Mutating a nanobody against an archaeal UMP kinase

The starting design was a 122-residue nanobody set against a loop and the neighboring helices of an archaeal UMP kinase. All structures and outcomes here were computed rather than measured, so every effect on binding is a prediction.

Target sequence: MKNNTVVYAVGGSVVQENLDQLQELTSALQSNRQVVVVTGAGDLNRYQAASSGNKGEKDLIGIKATRLHAQTVLTEMDETYGKIPETPEEIKEAASTGQNIVMGGLVPGYSTDAVAATVAELLDAKLYIATTVDGIYTDDPQSNQEAEKLDKINISRLINMVSGKNKPGKYSVIDESAARIIQRSKIQTLVFKAETENISSPEESSHTRIEFTEEE

Starting nanobody: QVQLQESGGGLVQAGGSLRLSCAASGTIIENNNSGWYRQAPGKEREFVATIFRSGNTNYADSVKGRFTISRDNAKNTVYLQMNSLKPEDTAVYYCAVFERLRGLLGGGDTYWGQGTQVTVSS

Modelled complex:
Amino acid sequence: MKNNTVVYAVGGSVVQENLDQLQELTSALQSNRQVVVVTGAGDLNRYQAASSGNKGEKDLIGIKATRLHAQTVLTEMDETYGKIPETPEEIKEAASTGQNIVMGGLVPGYSTDAVAATVAELLDAKLYIATTVDGIYTDDPQSNQEAEKLDKINISRLINMVSGKNKPGKYSVIDESAARIIQRSKIQTLVFKAETENISSPEESSHTRIEFTEEE
Amino acid sequence: QVQLQESGGGLVQAGGSLRLSCAASGTIIENNNSGWYRQAPGKEREFVATIFRSGNTNYADSVKGRFTISRDNAKNTVYLQMNSLKPEDTAVYYCAVFERLRGLLGGGDTYWGQGTQVTVSS
Repeated sequence: MKNNTVVYAVGGSVVQENLDQLQELTSALQSNRQVVVVTGAGDLNRYQAASSGNKGEKDLIGIKATRLHAQTVLTEMDETYGKIPETPEEIKEAASTGQNIVMGGLVPGYSTDAVAATVAELLDAKLYIATTVDGIYTDDPQSNQEAEKLDKINISRLINMVSGKNKPGKYSVIDESAARIIQRSKIQTLVFKAETENISSPEESSHTRIEFTEEE
Repeated sequence: QVQLQESGGGLVQAGGSLRLSCAASGTIIENNNSGWYRQAPGKEREFVATIFRSGNTNYADSVKGRFTISRDNAKNTVYLQMNSLKPEDTAVYYCAVFERLRGLLGGGDTYWGQGTQVTVSS
């Protein structure tokens, strides 16, 4: 459990874009390490948005959407715990069986990345954030052609980038809640583009590494 | 309902061997993941070995190279061959089967045996 466990945050769009080749995705996720896969909702978030419920009720719909993607991935991974854990206690129990784990959301208000960071903290695991971009940039690369990819970023700088202090123009690959969980437990984290070759070997991919070496 | 019965435990001297068996009352071993777990007095239950429905196996670092999990699908039984036993291996050993519903995952039951005592004397 404590050694060699890794947690992948896999956005819902990544699952959706790989529906025609799920076995390639799931093969890339599997290794001789214990793996936890946390899936997002992707386009299924529109079901949540269409609801007239309060924010908590909408998030419960979103959690079900993430778990639909988790169930899909689970059916293609033979070496998994057979149930999607829905609580921290279930996550620890599932991890203790020596099987891989596939899961979605846990509680209202948490993003996929925040859930994945929480799971990585709980299991003393590394965190691999497989997303649509190949790392964290100095600014939004879609709106600023001078934006440069960071090979590494100090957590204090990341928190400043994702803070809610400056709503207009805020650029973020991961949300503030995830970043603060990563910060408090110094979770070893890579951010990279969700291609199967990168997923199978995140340390060898083009990525951003989150660092914790500054106290100032 | 599926029931699991462990057997083959006992007292053995350090360096010795034991073979544990886990017989299932239903035909569930072939298509599901199975495992062995152990609990020493005052400790949490810990992972020992898993055999997956694919036939692949996984072991705890503390037993790798000494223990071998296997199964016999025709006898609906899972085995744990334990070699080079150490006093630290003393525990109650439990088997488990993690049932997967056909075409429906996340709803399968987990079945546990009642356990068999293994005592390794120094």

Residues are numbered sequentially along each chain, not by an antibody scheme, and belong to the binder unless marked as the target's. N33 in CDR1 and R100 in CDR3 hydrogen-bonded to the backbone of target loop 78–80, while R53 in CDR2 formed a salt bridge with target D78. The aromatic residues Y37, F47, F52 and F98 lay against target residues 97–99. Each mutant was made from the best design so far, called the template.

The first mutant combined F52→W, G106→P and G107→N. F52 had rested on target E79 and Q99, while neither glycine made steady contact. In silico, these mutations lowered affinity sharply. No reliable pose emerged, and the starting design remained the template. Tryptophan may have been too bulky, or CDR3 may have lost useful flexibility.

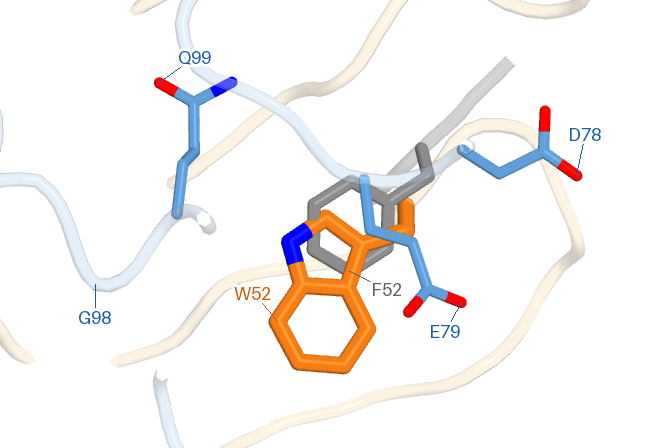
F52→W near target E79 and Q99, with the old side chain gray, the new one orange and target residues blue. Each close-up shows one of several predicted models, with close polar atoms joined by dashes; some don't hold up in repeat predictions, and the text doesn't count them.

The next mutant carried only L101→P, at a CDR3 position with no steady target contact. Affinity was predicted to increase, and this became the template. The proline packed against target L74 and T75, and the adjacent R100 gained contact with target D78. Proline restricts the backbone, so it may have held the loop in a shape suited to this surface.

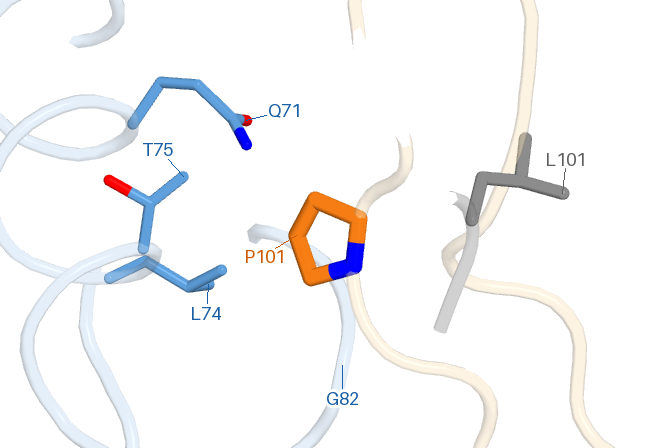
L101→P beside target Q71, L74, T75 and G82.

N33→L replaced an amide that hydrogen-bonded to target Q99 and to the backbone of target D78 and T80. With this mutation, the nanobody likely ranked far below the template as a binder. The model could not place it with confidence. Leucine is close to asparagine in size but has no side-chain donor or acceptor, which probably left those polar groups without a partner.

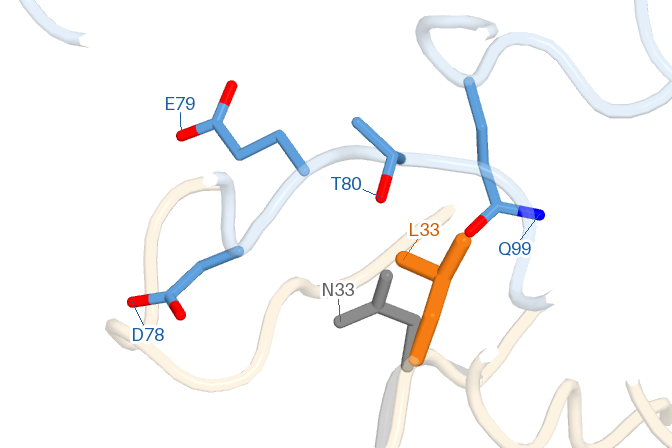
N33→L among target D78, E79, T80 and Q99.

Another mutant joined N33→D with F98→L and G108→R. N33 held the hydrogen bonds just described, F98 packed on target Y81, T97 and Q99, and G108 grazed target G82 and K83. Computed affinity fell steeply, and no dependable pose was found. Aspartate lacks the amide donor and would bring negative charge near target D78 and E79, although either of the other mutations could also have been responsible.

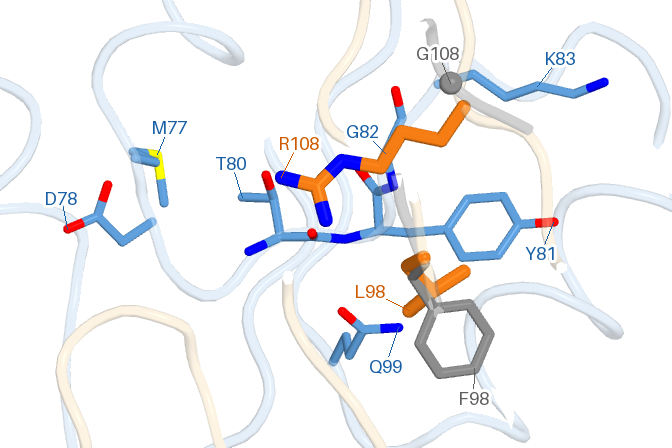
G108→R and F98→L with target Y81, G82, K83 and Q99.

S54→D and P101→N were tried together. S54 in CDR2 had brushed target D78 and E79, and P101 had packed on target L74 and T75. Affinity was expected to decrease greatly, and the pose became uncertain. Repulsion between neighboring carboxylates and loss of the proline's rigidity were both plausible causes.

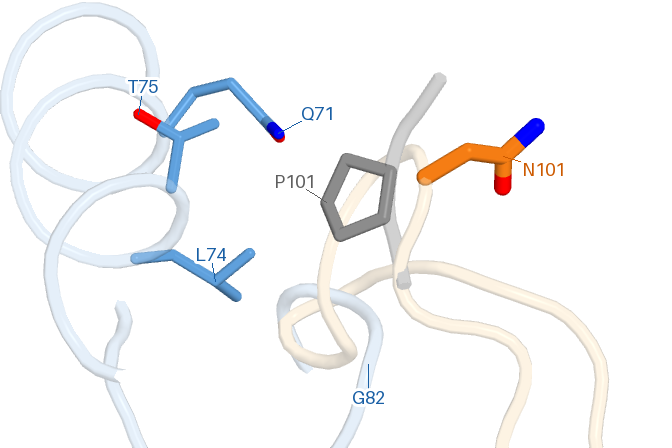
P101→N near target L74 and T75.

The following mutant carried S54→T, G107→Q and T110→E. S54 lightly touched target D78 and E79, G107 had no steady partner, and T110 just reached target Y81. This nanobody likely ranked above the template as a binder, and all three mutations were carried forward.

T54 packed on both acidic residues and hydrogen-bonded to target E79, as suits a side chain with a methyl and a hydroxyl. Q107 lay against target K83, and E110 hydrogen-bonded to target Y81 despite approaching the like charge of target E93. G108 also gained a backbone-to-backbone hydrogen bond with target G82. The improvement could not be assigned to any one mutation.

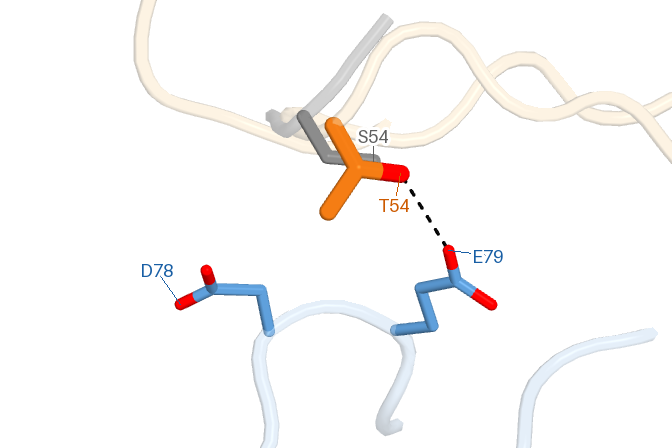
S54→T beside target D78 and E79.

Q107→W then altered the side chain resting on target K83. In silico, this lowered affinity, so the template kept its glutamine. Tryptophan still packed on the same lysine, and the contacts therefore did not explain the loss. A large, rigid ring may simply have suited this spot less well than a flexible amide.

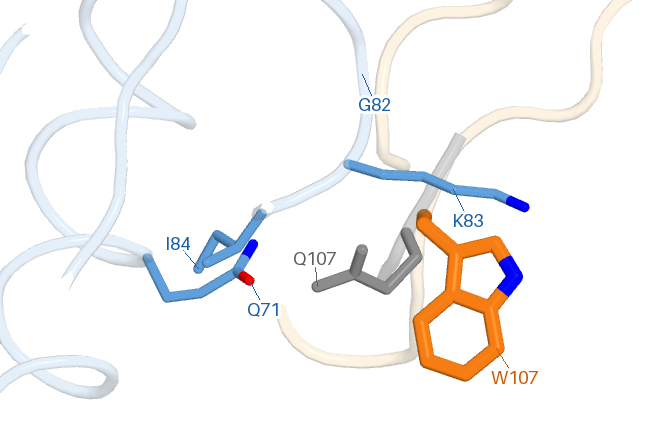
Q107→W with target Q71, G82, K83 and I84.

N33→H was paired with L104→F. N33 bonded to target D78, T80 and Q99, while the backbone of L104 hydrogen-bonded to target Q71. The prediction was a large decrease in affinity. Histidine packed on target E79 and Q99 without the asparagine's hydrogen bonds, and F104 only skimmed target Q71. Elsewhere, T54 lost its packing on target E79, and N58 and R100 lost bonds to the backbone of target G98 and L74, respectively. Together with the leucine and aspartate mutants, this suggested that position 33 needed the particular geometry of a small amide.

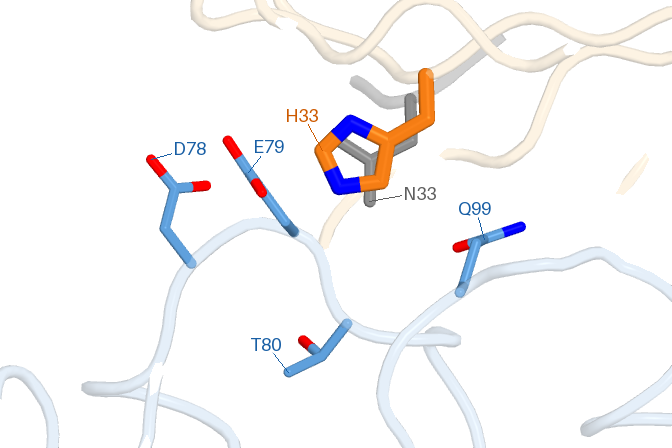
N33→H among target D78, E79, T80 and Q99.

F52→G, N58→L and G108→D came next. F52 covered target E79 and Q99, N58 bonded to the backbone of target G98, and G108 paired with that of target G82. This mutant likely ranked far beneath the template as a binder, and it had no convincing pose. Removing a ring, removing an amide and adding a side chain at a close backbone contact could each have disturbed the fit.

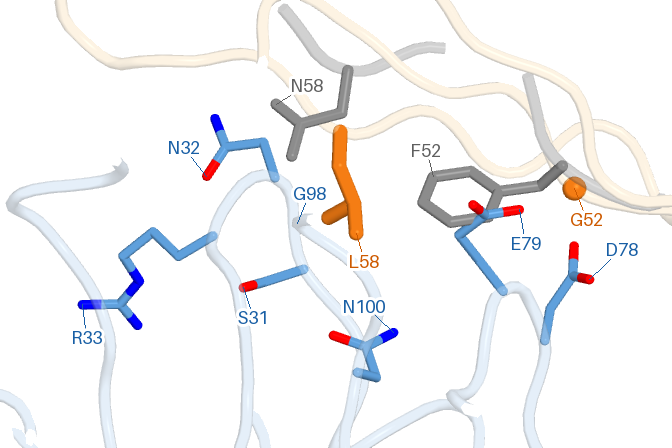
N58→L and F52→G near target D78, E79 and G98.

A further mutant combined F52→D, L104→N and G108→N. The old residues had packed on target E79 and Q99, bonded to target Q71 and bonded to target G82, respectively. Modeled affinity dropped sharply, with no trustworthy placement on the target. Aspartate would exchange a broad packing surface for a charge beside target E79, but its effect was not separated from the others.

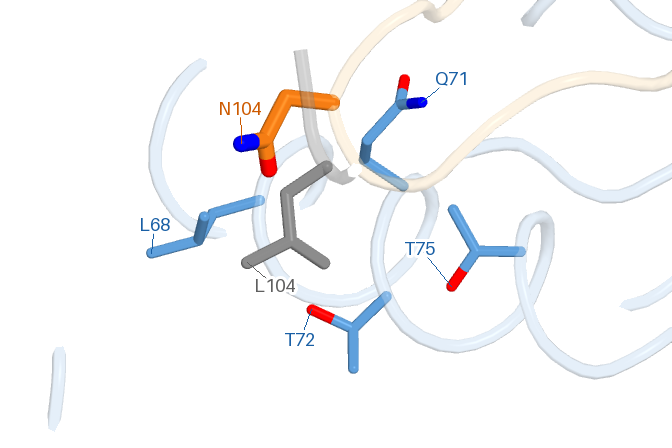
L104→N near target L68, Q71, T72 and T75.

F52→K and P101→G replaced the ring over target E79 and Q99 and the proline that now lay against target L74 and G82. Affinity would probably decrease greatly, and again no pose was secure. Lysine might in principle have paired with target E79, but any such benefit seemed to be outweighed by losing the ring, loosening CDR3, or both.

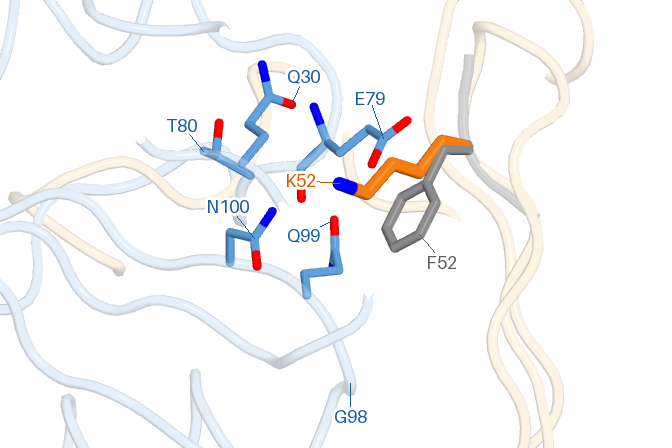
F52→K with target E79, T80, G98 and Q99.

The next pair was T54→F and R100→A. T54 contacted target D78 and E79. R100 packed on target D78 and hydrogen-bonded to the side chain of target T80 and the backbone of target L74, M77 and T80. This nanobody was predicted to rank far below the template as a binder and could not be placed reliably. Arginine can donate to several carbonyls at once, a role alanine cannot fill, and phenylalanine may also have crowded the acidic loop.

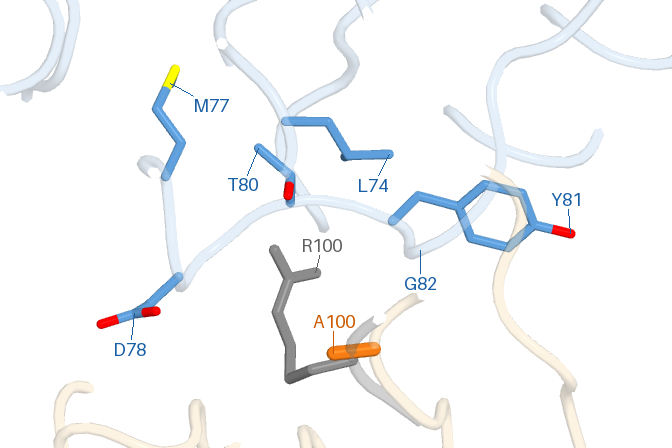
R100→A with target L74, M77, D78 and T80.

I28→T and L105→Q changed a CDR1 residue with no steady contact and a CDR3 residue that grazed target Q71. In silico, the pair raised affinity, and the mutant became the template. Neither new side chain touched the target consistently, although E110 gained packing on target Y81. The contacts offered little explanation, and the polar replacements may have acted indirectly through loop shape.

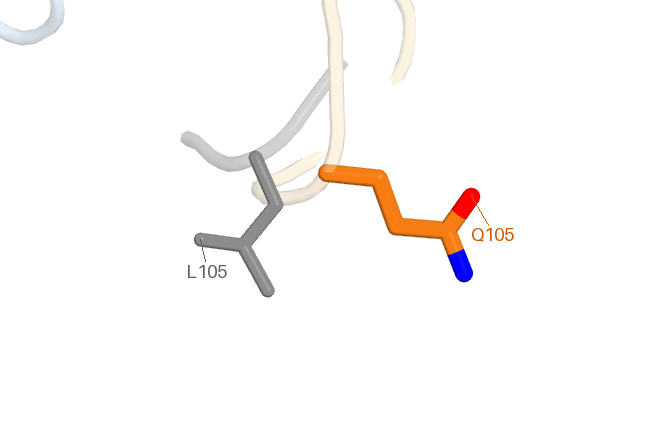
L105→Q, with no target residue close enough to be drawn.

T50→I, F98→Y and G108→K were then combined. T50 sat loosely against target residues 97–99, F98 packed on target Y81, T97 and Q99, and G108 bonded to target G82. Affinity was expected to fall substantially. I50 packed on target G98 and Q99, and D109 formed a salt bridge with target K83. However, Y98 missed target Y81 and K108 had no steady partner. N33 and N58 lost their bonds to the backbone of target D78 and G98, and R100 no longer packed on target D78. The new contacts apparently did not make up for this wider disturbance.

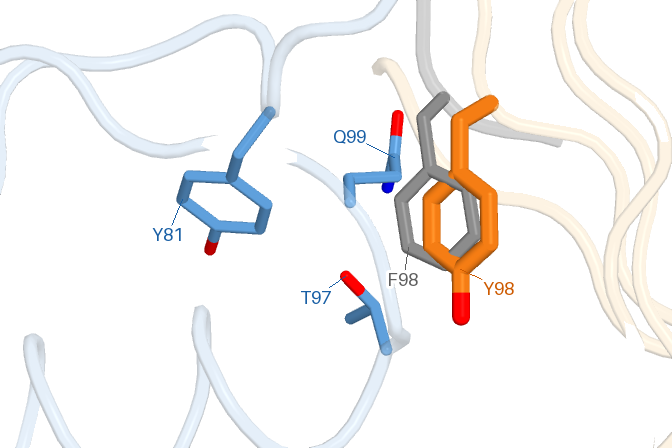
F98→Y beside target Y81, T97 and Q99.

T50→Q, F52→K and R100→E altered the light contact with target residues 97–99, the ring on target E79 and Q99, and the arginine bonded along the target loop. With these mutations, the nanobody likely ranked far below the template as a binder. No credible pose was obtained. Glutamate cannot donate to backbone carbonyls and would sit near target D78, a probable cost alongside the missing ring.

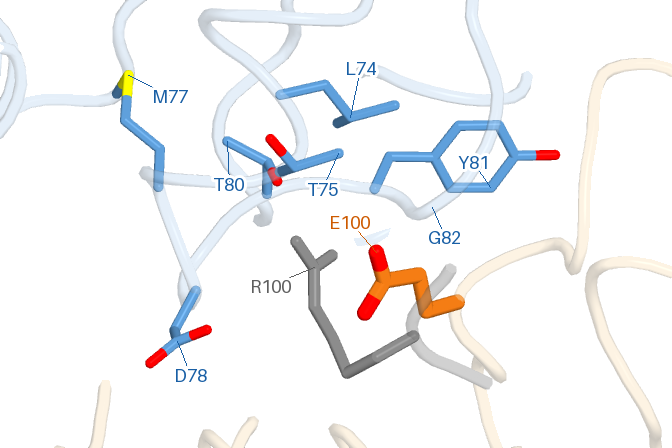
R100→E with target L74, M77, D78 and T80.

The best design overall carried I28→T, S54→T, L101→P, L105→Q, G107→Q and T110→E. It was predicted to bind far better than the starting design, with a confidently modeled interface. That interface also included hydrogen bonds from the backbone of G106 to target Q71 and from Q107 to the backbone of target I84.

Final nanobody: QVQLQESGGGLVQAGGSLRLSCAASGTTIENNNSGWYRQAPGKEREFVATIFRTGNTNYADSVKGRFTISRDNAKNTVYLQMNSLKPEDTAVYYCAVFERPRGLQGQGDEYWGQGTQVTVSS

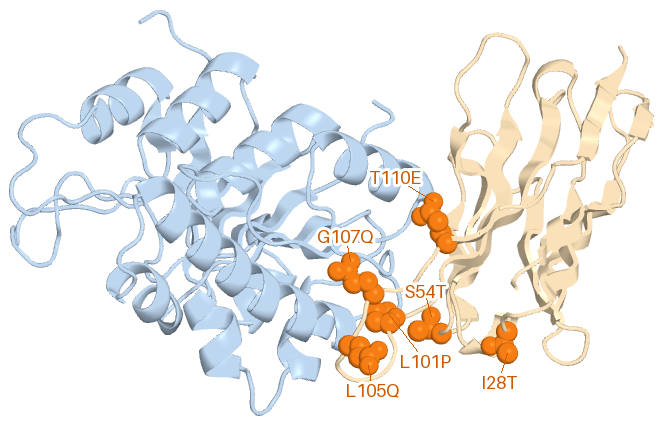
The final complex, with the target pale blue, the binder pale orange and side chains that differ from the start as orange spheres.

For this target, the predictions favored a binder that satisfied the exposed backbone of its acidic loop, using a small amide at 33 and arginine at 100. R53, T54 and N56 supplied a positive charge and neutral polar partners for target D78 and E79. The aromatics at 37, 47, 52 and 98 covered target residues 97–99, with N58 bonding alongside. In CDR3, the models preferred proline at 101, glutamine over tryptophan at 107 and glycine at 108, and they accepted glutamate at 110 against target Y81.

The predictions argued against replacing N33, removing R100 or placing acidic side chains near target D78 and E79. Every mutant that altered F52, F98, P101 or G108 also fared badly. Apart from N33→L, however, these large losses came from combined mutations, so the evidence against each individual change was less certain.